Substitutions in a nanobody against a bacterial acylphosphatase

A surface that mixes charges with exposed hydrophobic groups is an awkward thing to bind, since a partner has to cover the greasy parts without stranding polar groups that were content in water. This site on a bacterial acylphosphatase posed that problem. One of the target's helices carried R20, D25 and K29 alongside the small A21 and S22, while F18, P66 and P67 lay in loops and W61 in another helix.

The binder was a 117-residue nanobody, numbered here sequentially along the chain. All structures and binding outcomes came from computational prediction, not from experiment.

Target sequence: MEMYQSHLIVSGRVQGVFYRASCQDVAVKYGLNGWVKNLSTGDVEVLVQGEKEQIEKLIEWCKKGPPNAKVSDVKIEWQEMSEEINGFSVR

Starting nanobody: EVQLVESGGGLVQPGGSLRLSCVGSGRSFSDLAHGWYRQAPGQEPEFLARIYDERYIIYADSVKGRFTISRDLAKSTVYLQMDYLKPEDTAVYYCNAIDDDVVTLAWGQGTQVTVSS

The two are predicted to dock like this:
Amino acid sequence: MEMYQSHLIVSGRVQGVFYRASCQDVAVKYGLNGWVKNLSTGDVEVLVQGEKEQIEKLIEWCKKGPPNAKVSDVKIEWQEMSEEINGFSVR
Amino acid sequence: EVQLVESGGGLVQPGGSLRLSCVGSGRSFSDLAHGWYRQAPGQEPEFLARIYDERYIIYADSVKGRFTISRDLAKSTVYLQMDYLKPEDTAVYYCNAIDDDVVTLAWGQGTQVTVSS
Repeated sequence: MEMYQSHLIVSGRVQGVFYRASCQDVAVKYGLNGWVKNLSTGDVEVLVQGEKEQIEKLIEWCKKGPPNAKVSDVKIEWQEMSEEINGFSVR
Repeated sequence: EVQLVESGGGLVQPGGSLRLSCVGSGRSFSDLAHGWYRQAPGQEPEFLARIYDERYIIYADSVKGRFTISRDLAKSTVYLQMDYLKPEDTAVYYCNAIDDDVVTLAWGQGTQVTVSS
């Protein structure tokens, strides 16, 4: 099983709309590890580890977000695996 | 202060159904998201489902198609309908409530579901 890592910056109206909570639920559904947090810029930052196909599913979800979000952009950076993270947390 | 009380657990045969209820009080029910989790002895808690509003619900793959979350805002109650129950569904079931800052405001005390084989 090959593990991948991706780093996302999500822009738009994405804070205060349950974006982080729903991102965590979707990540857990897909068996992904990592974290999601709000940035002081108003963006949401995601670091995700797991199987590539499952990460791609999370990325597609991130482009839409929960119903009250209005996502304008998702910057995607595939990276070398850092230290393995256990679980998917909200920071 | 948010308070949650689960009910509806019990003993059921494999293939049977149960409907769990979680009654909320304190803070506006409609402003919160409500989730169901379960924990079997010696295991980590498992996320099952969360309802954000009636149009937006997330299920864990392990229960999709068998469990249905819903809520009745007039009764401040969230439900978990569990169908086709299996012995591996035996656990204590908990509901929680979170706000949009992803702060867990309350957990219920739990309700035992036992599926005898």

Each mutant carried two substitutions and was compared with the template, meaning the best design up to that point.

The first mutant, Y59F with D101Y, was predicted to bind far worse. In the binder's CDR3, D101 had formed a salt bridge with the target's R20, which the neutral tyrosine only grazed. CDR2 position 59 was at the fringe of the target's K29 with either ring, so the lost charge pair seemed the likelier cause.

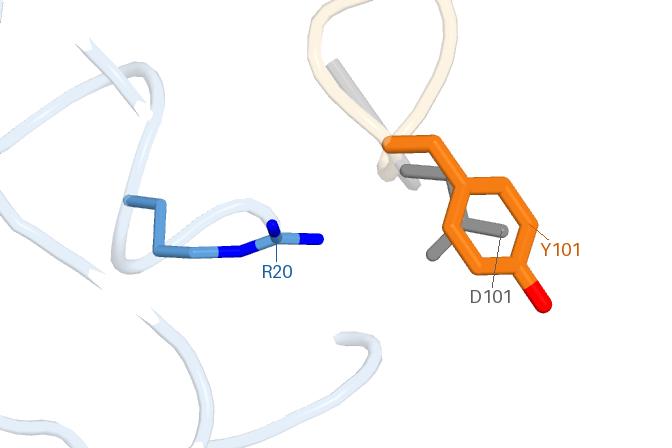
D101Y beside the target's R20, with the old side chain in gray, the new one in orange and target residues in blue. Each close-up shows one of several predicted models, with close polar atoms joined by dashes; the text counts only contacts that most of the models share.

Combining R55H and Y56A in CDR2 also gave a much worse binding prediction. The binder's Y56 had rested against the target's S22, P66 and P67 and hydrogen-bonded to W61, whereas R55 had merely brushed P67. The mutant could not be placed reliably on the target. Aromatic rings stack well on proline, and alanine probably left that surface bare.

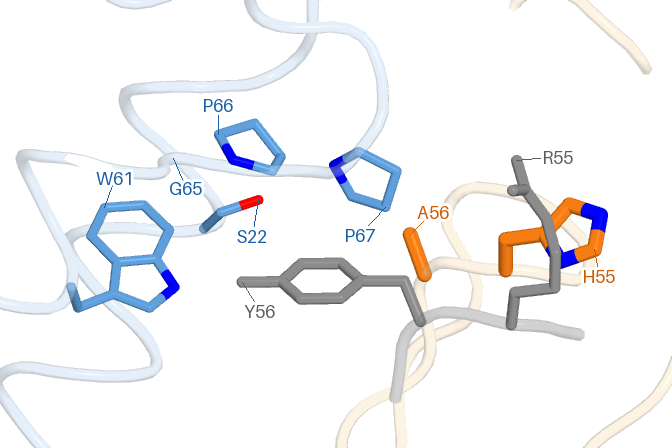
Y56A and R55H with the target's S22, W61, G65, P66 and P67.

With D31V and Y56M, the nanobody was predicted to bind worse. Methionine still lay against the target's S22, W61 and both prolines, but the hydrogen bond to W61 was gone. CDR1 position 31 stayed marginal to the target's F18. Elsewhere the binder's R55 and D100 gained contacts while F47, I58 and D61 lost some. A flexible hydrophobic chain appeared to be only a partial stand-in for tyrosine.

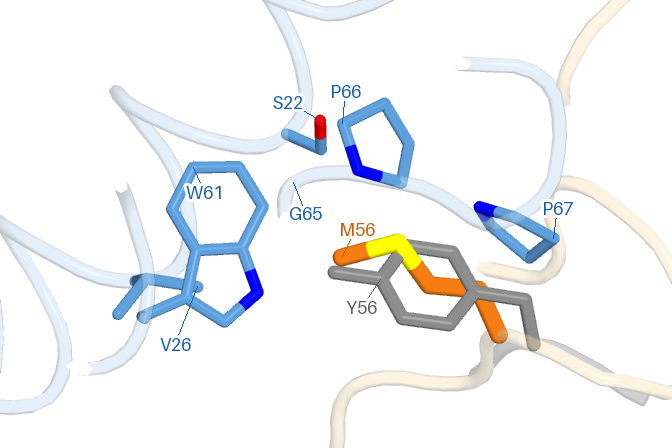
Y56M among the target's S22, V26, W61, G65, P66 and P67.

A33W plus Y59D was predicted to bind far worse. The binder's A33, in CDR1, had sat directly against the target's F18, where tryptophan may have had no room. The other substitution put a charge at the edge of the interface, near the target's K29. No dependable pose emerged to separate their effects.

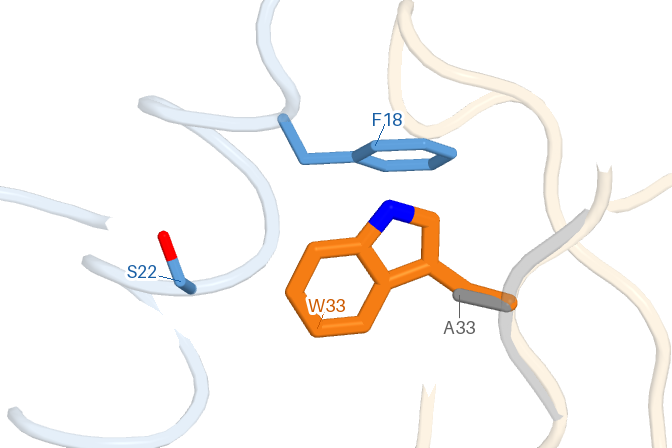
A33W, laid onto the template's pose, with the target's F18 and S22.

Predicted binding was worse for Y52F paired with D100N. The binder's Y52, in CDR2, had covered the target's F18, A21 and S22 while hydrogen-bonding to D25 and to the backbone of A21 and S22. Phenylalanine kept the packing but none of those bonds. In CDR3, N100 stayed against the target's F18 and hydrogen-bonded to the G16 backbone, which pointed to the missing tyrosine hydroxyl as the more probable cost.

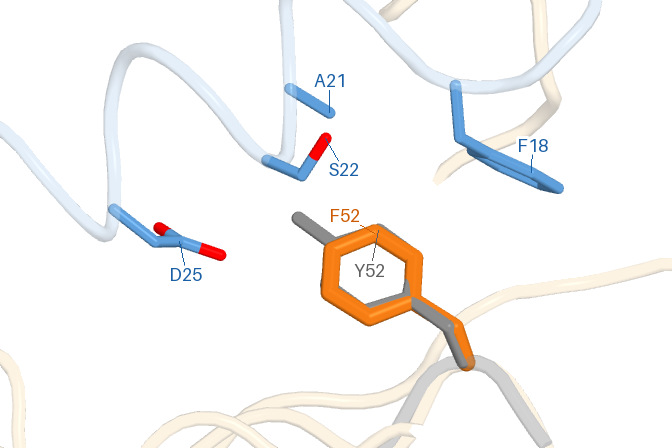
Y52F with the target's F18, A21, S22 and D25.

The mutant carrying S28N and I57T was predicted to bind better and became the template. Neither binder position, in CDR1 and CDR2 respectively, touched the target consistently before or after. The only change at the interface was that the binder's Y56 stopped leaning on the target's S22, so the contacts did not explain the gain.

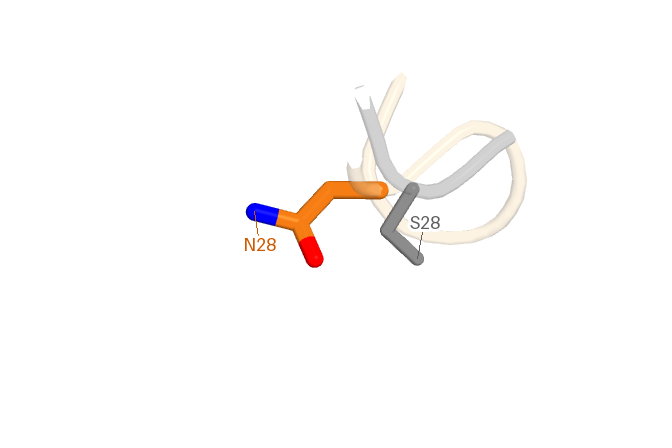
S28N, with no target residue near enough to be drawn.

On this new template, L32R with Y52T was predicted to bind much worse. Threonine has a hydroxyl, but is probably too short to reach the target's D25 or cover F18, A21 and S22 as tyrosine had. Arginine also brought a charge to a CDR1 position that had skimmed the target's F18. The binding geometry was left uncertain.

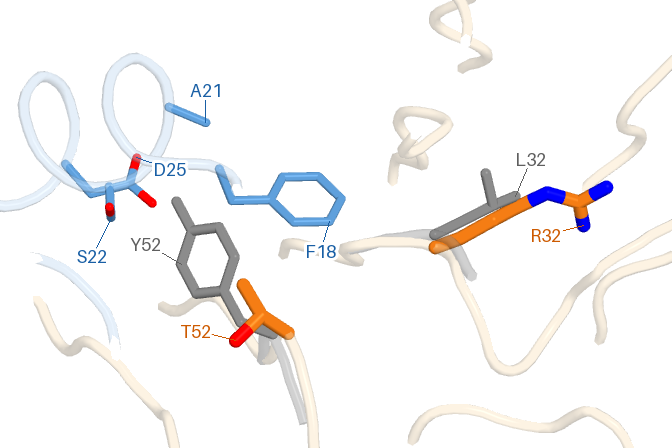
Y52T and L32R, laid onto the template's pose, with the target's F18, A21, S22 and D25.

R50W together with Y59F gave far worse predicted binding. The binder's R50, in CDR2, had lain against the target's D25 and formed a salt bridge with it, which a bulky, neutral tryptophan cannot do. That seemed more serious than losing a hydroxyl at the peripheral position 59, although the mutant had no trustworthy pose to inspect.

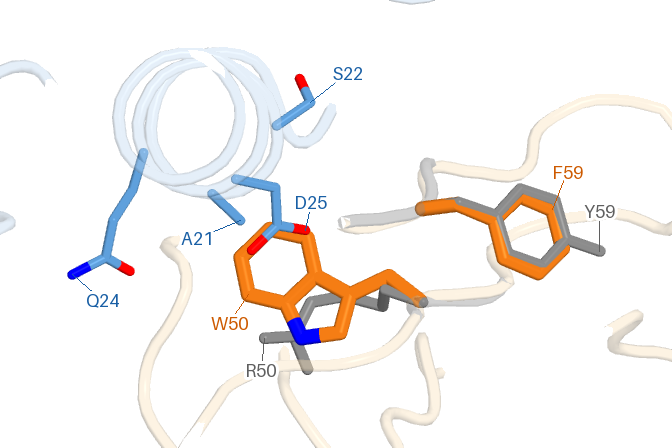
R50W and Y59F, laid onto the template's pose, with the target's A21, S22, Q24 and D25.

Next came R55D and V103E, which were predicted to bind better and were both carried into the template. Neither the CDR2 nor the CDR3 position made lasting contact with the target, before or after. However, the binder's D53 gained a hydrogen bond to the target's N68, and its I58 now also reached V26. CDR2 may have settled differently, though neither substitution could be credited alone.

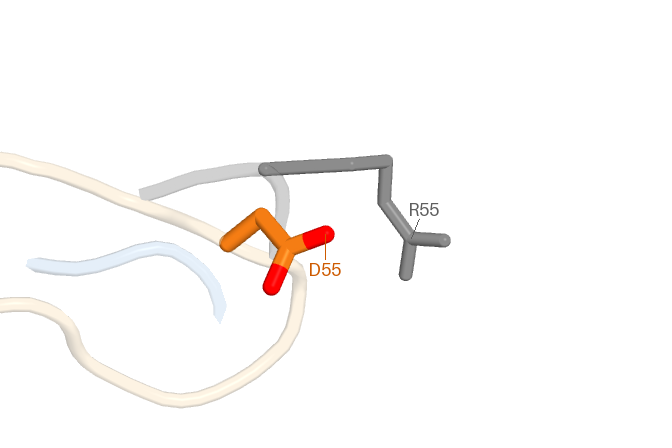
R55D, with no target residue within drawing range.

Adding D53N and D99Y made the nanobody a worse predicted binder. In CDR2, asparagine gave up the hydrogen bond to the target's N68 and rested on F18 instead, suggesting that a carboxylate had been the better partner for the N68 amide. CDR3 position 99 remained marginal to F18. The binder's I98 and D101 gained packing on the target's F18 and R20 respectively, while D100 lost its packing on F18.

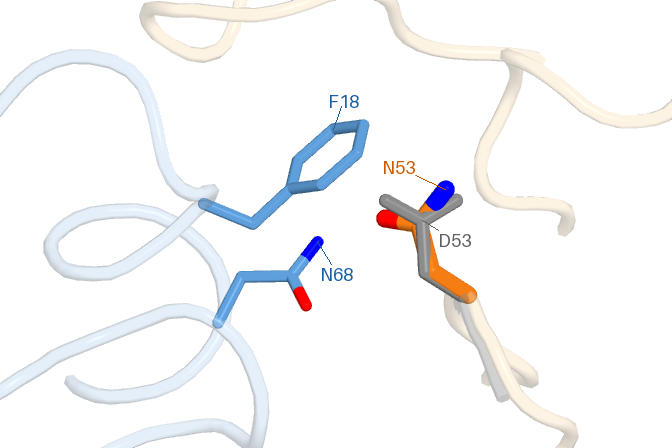
D53N with the target's F18 and N68.

R50T combined with Y56K was likewise predicted to bind worse. The binder's T50 hydrogen-bonded to the target's Q24 in place of the D25 salt bridge, and K56 found no stable partner. The whole pose shifted: the binder's A33 left the target's F18, its framework F47 moved from D25 and V28 to Q24, and its Y37 met S89 and V90. R50 and Y56 had perhaps helped fix the original orientation.

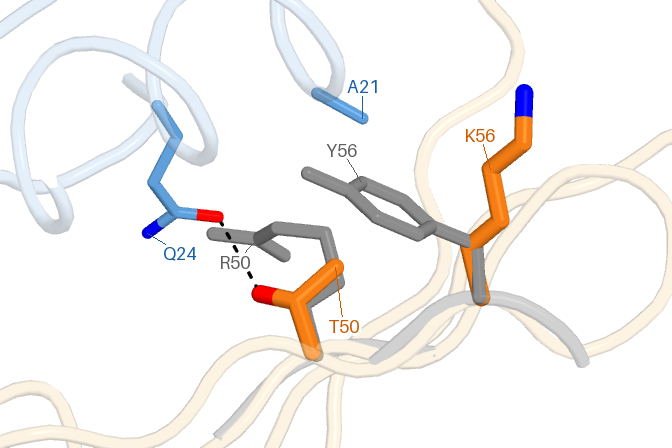
Y56K and R50T with the target's A21 and Q24, the old binder laid onto the new pose.

For L32T with Y56F, predicted binding was far worse. The binder's F56 still lay on the target's P66 and P67 but could not hydrogen-bond to W61. Position 32 stayed at the margin of the target's F18, against which the binder's D53 now packed. The missing hydroxyl was a plausible cost, but the methionine mutant had also lacked it and suffered less, so L32T may have contributed.

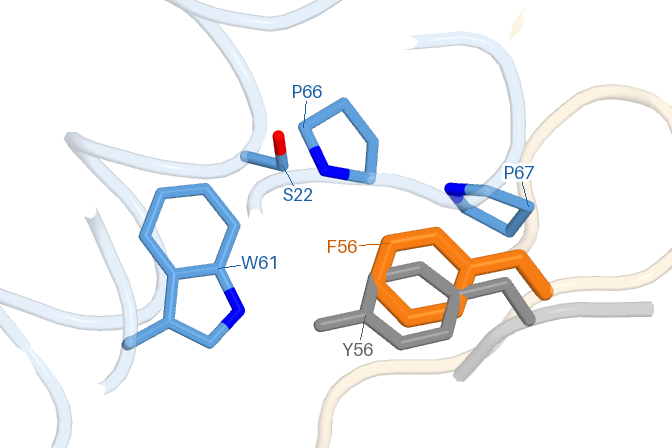
Y56F with the target's S22, W61, P66 and P67.

The pair A33S and R50V was predicted to bind much worse. Valine offered no charge to the target's D25, and serine put a polar group where the binder's alanine had met the F18 ring. Either could have mattered, and no convincing pose was found.

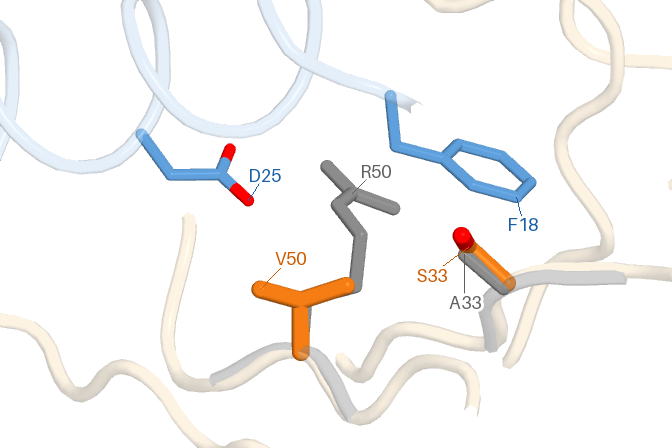
R50V and A33S, laid onto the template's pose, with the target's F18 and D25.

A33Y with I58M also came out far worse in predicted binding. Tyrosine may have crowded the target's F18, as suspected for tryptophan. In CDR2, a long, flexible methionine replaced the isoleucine that had fitted against the target's S22, D25 and V26. With the pose unresolved, both explanations remained tentative.

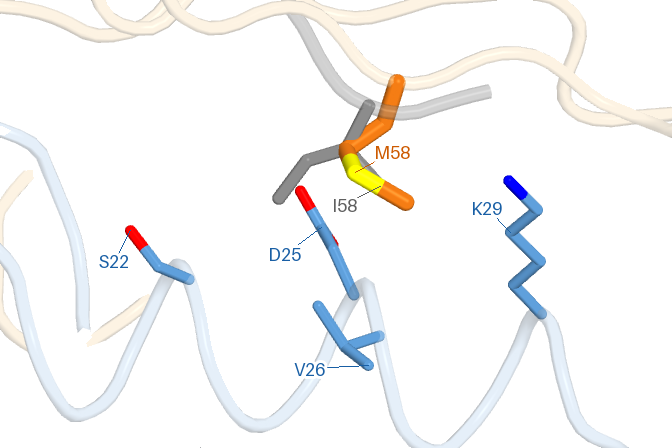
I58M with the target's S22, D25, V26 and K29.

When L32N was paired with D101H, the nanobody was predicted to bind worse. Histidine lost the salt bridge and scarcely reached the target's R20, while binder position 32 still only skimmed F18. This echoed D101Y and supported the inference that R20 was best met by an acid.

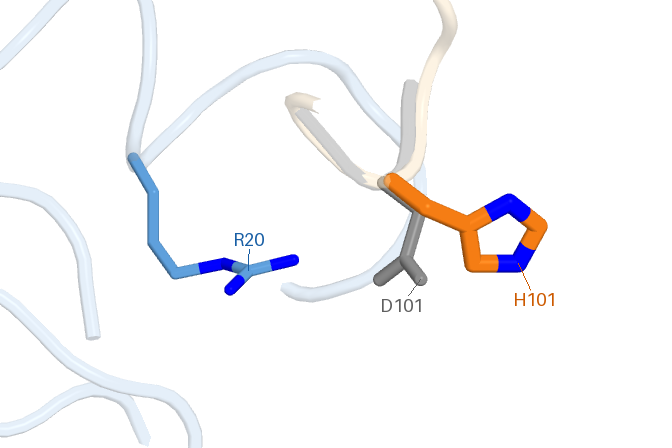
D101H beside the target's R20.

The mutant with Y52Q and D99N was predicted to bind far worse. Glutamine touched the target's F18 and hydrogen-bonded to S22, but lost the contacts with A21 and D25. Position 99 stayed peripheral. The binder's D100 gained backbone hydrogen bonds to the target's G16 and V17, while its F47 and R50 lost packing on the helix. Polarity without the ring apparently did not suffice at position 52.

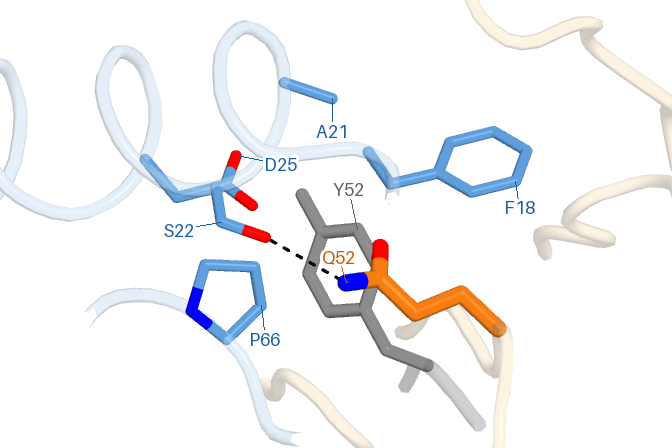
Y52Q with the target's F18, A21, S22, D25 and P66.

I58L plus I98G led to much worse predicted binding. Leucine branches differently from isoleucine and may have fitted the target's S22, D25 and V26 less well. The binder's I98 had only brushed the target's F18 and A21, but glycine could have loosened CDR3. No reliable pose was available to tell which mattered.

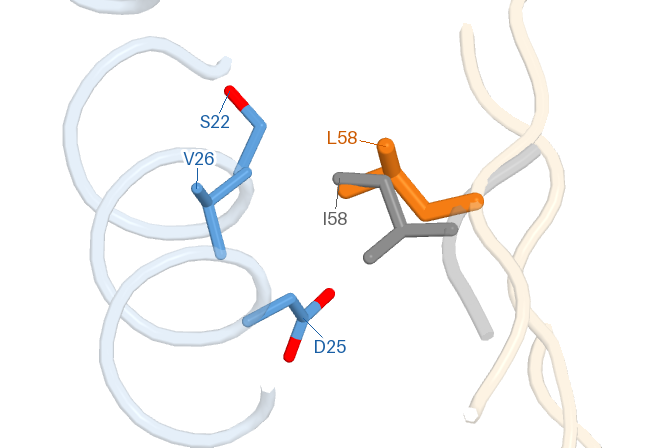
I58L with the target's S22, D25 and V26.

The best design overall carried S28N, R55D, I57T and V103E. It was predicted to bind far better than the starting nanobody, with a confidently modelled interface.

Final nanobody: EVQLVESGGGLVQPGGSLRLSCVGSGRNFSDLAHGWYRQAPGQEPEFLARIYDEDYTIYADSVKGRFTISRDLAKSTVYLQMDYLKPEDTAVYYCNAIDDDVETLAWGQGTQVTVSS

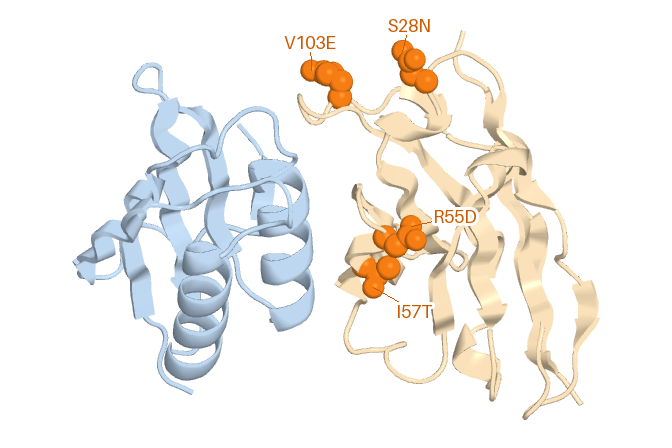
The final complex, with the target in pale blue, the binder in pale orange and side chains that differ from the start as orange spheres.

For this target, the predictions favored an interface built on CDR2, with tyrosines at binder positions 52 and 56. Y52 supplied a ring for the target's F18, A21 and S22 and a hydroxyl for D25, while Y56 covered P66 and P67 and hydrogen-bonded to W61. They also favored complementary charges, with the binder's R50 meeting the target's D25 and its D101 meeting R20. Around these, the preferred binder had a small nonpolar A33 against the target's F18, a branched I58 along the helix and an acidic D53 for N68. Its F47 and V102 added packing but were never varied.

Because substitutions came in pairs, each preference is an inference. The predictions argued against replacing either tyrosine, even with phenylalanine, neutralizing either salt bridge, enlarging position 33 or reshaping position 58. They favored keeping that core intact and exploring polar or acidic side chains at binder positions just outside it, where both improvements arose.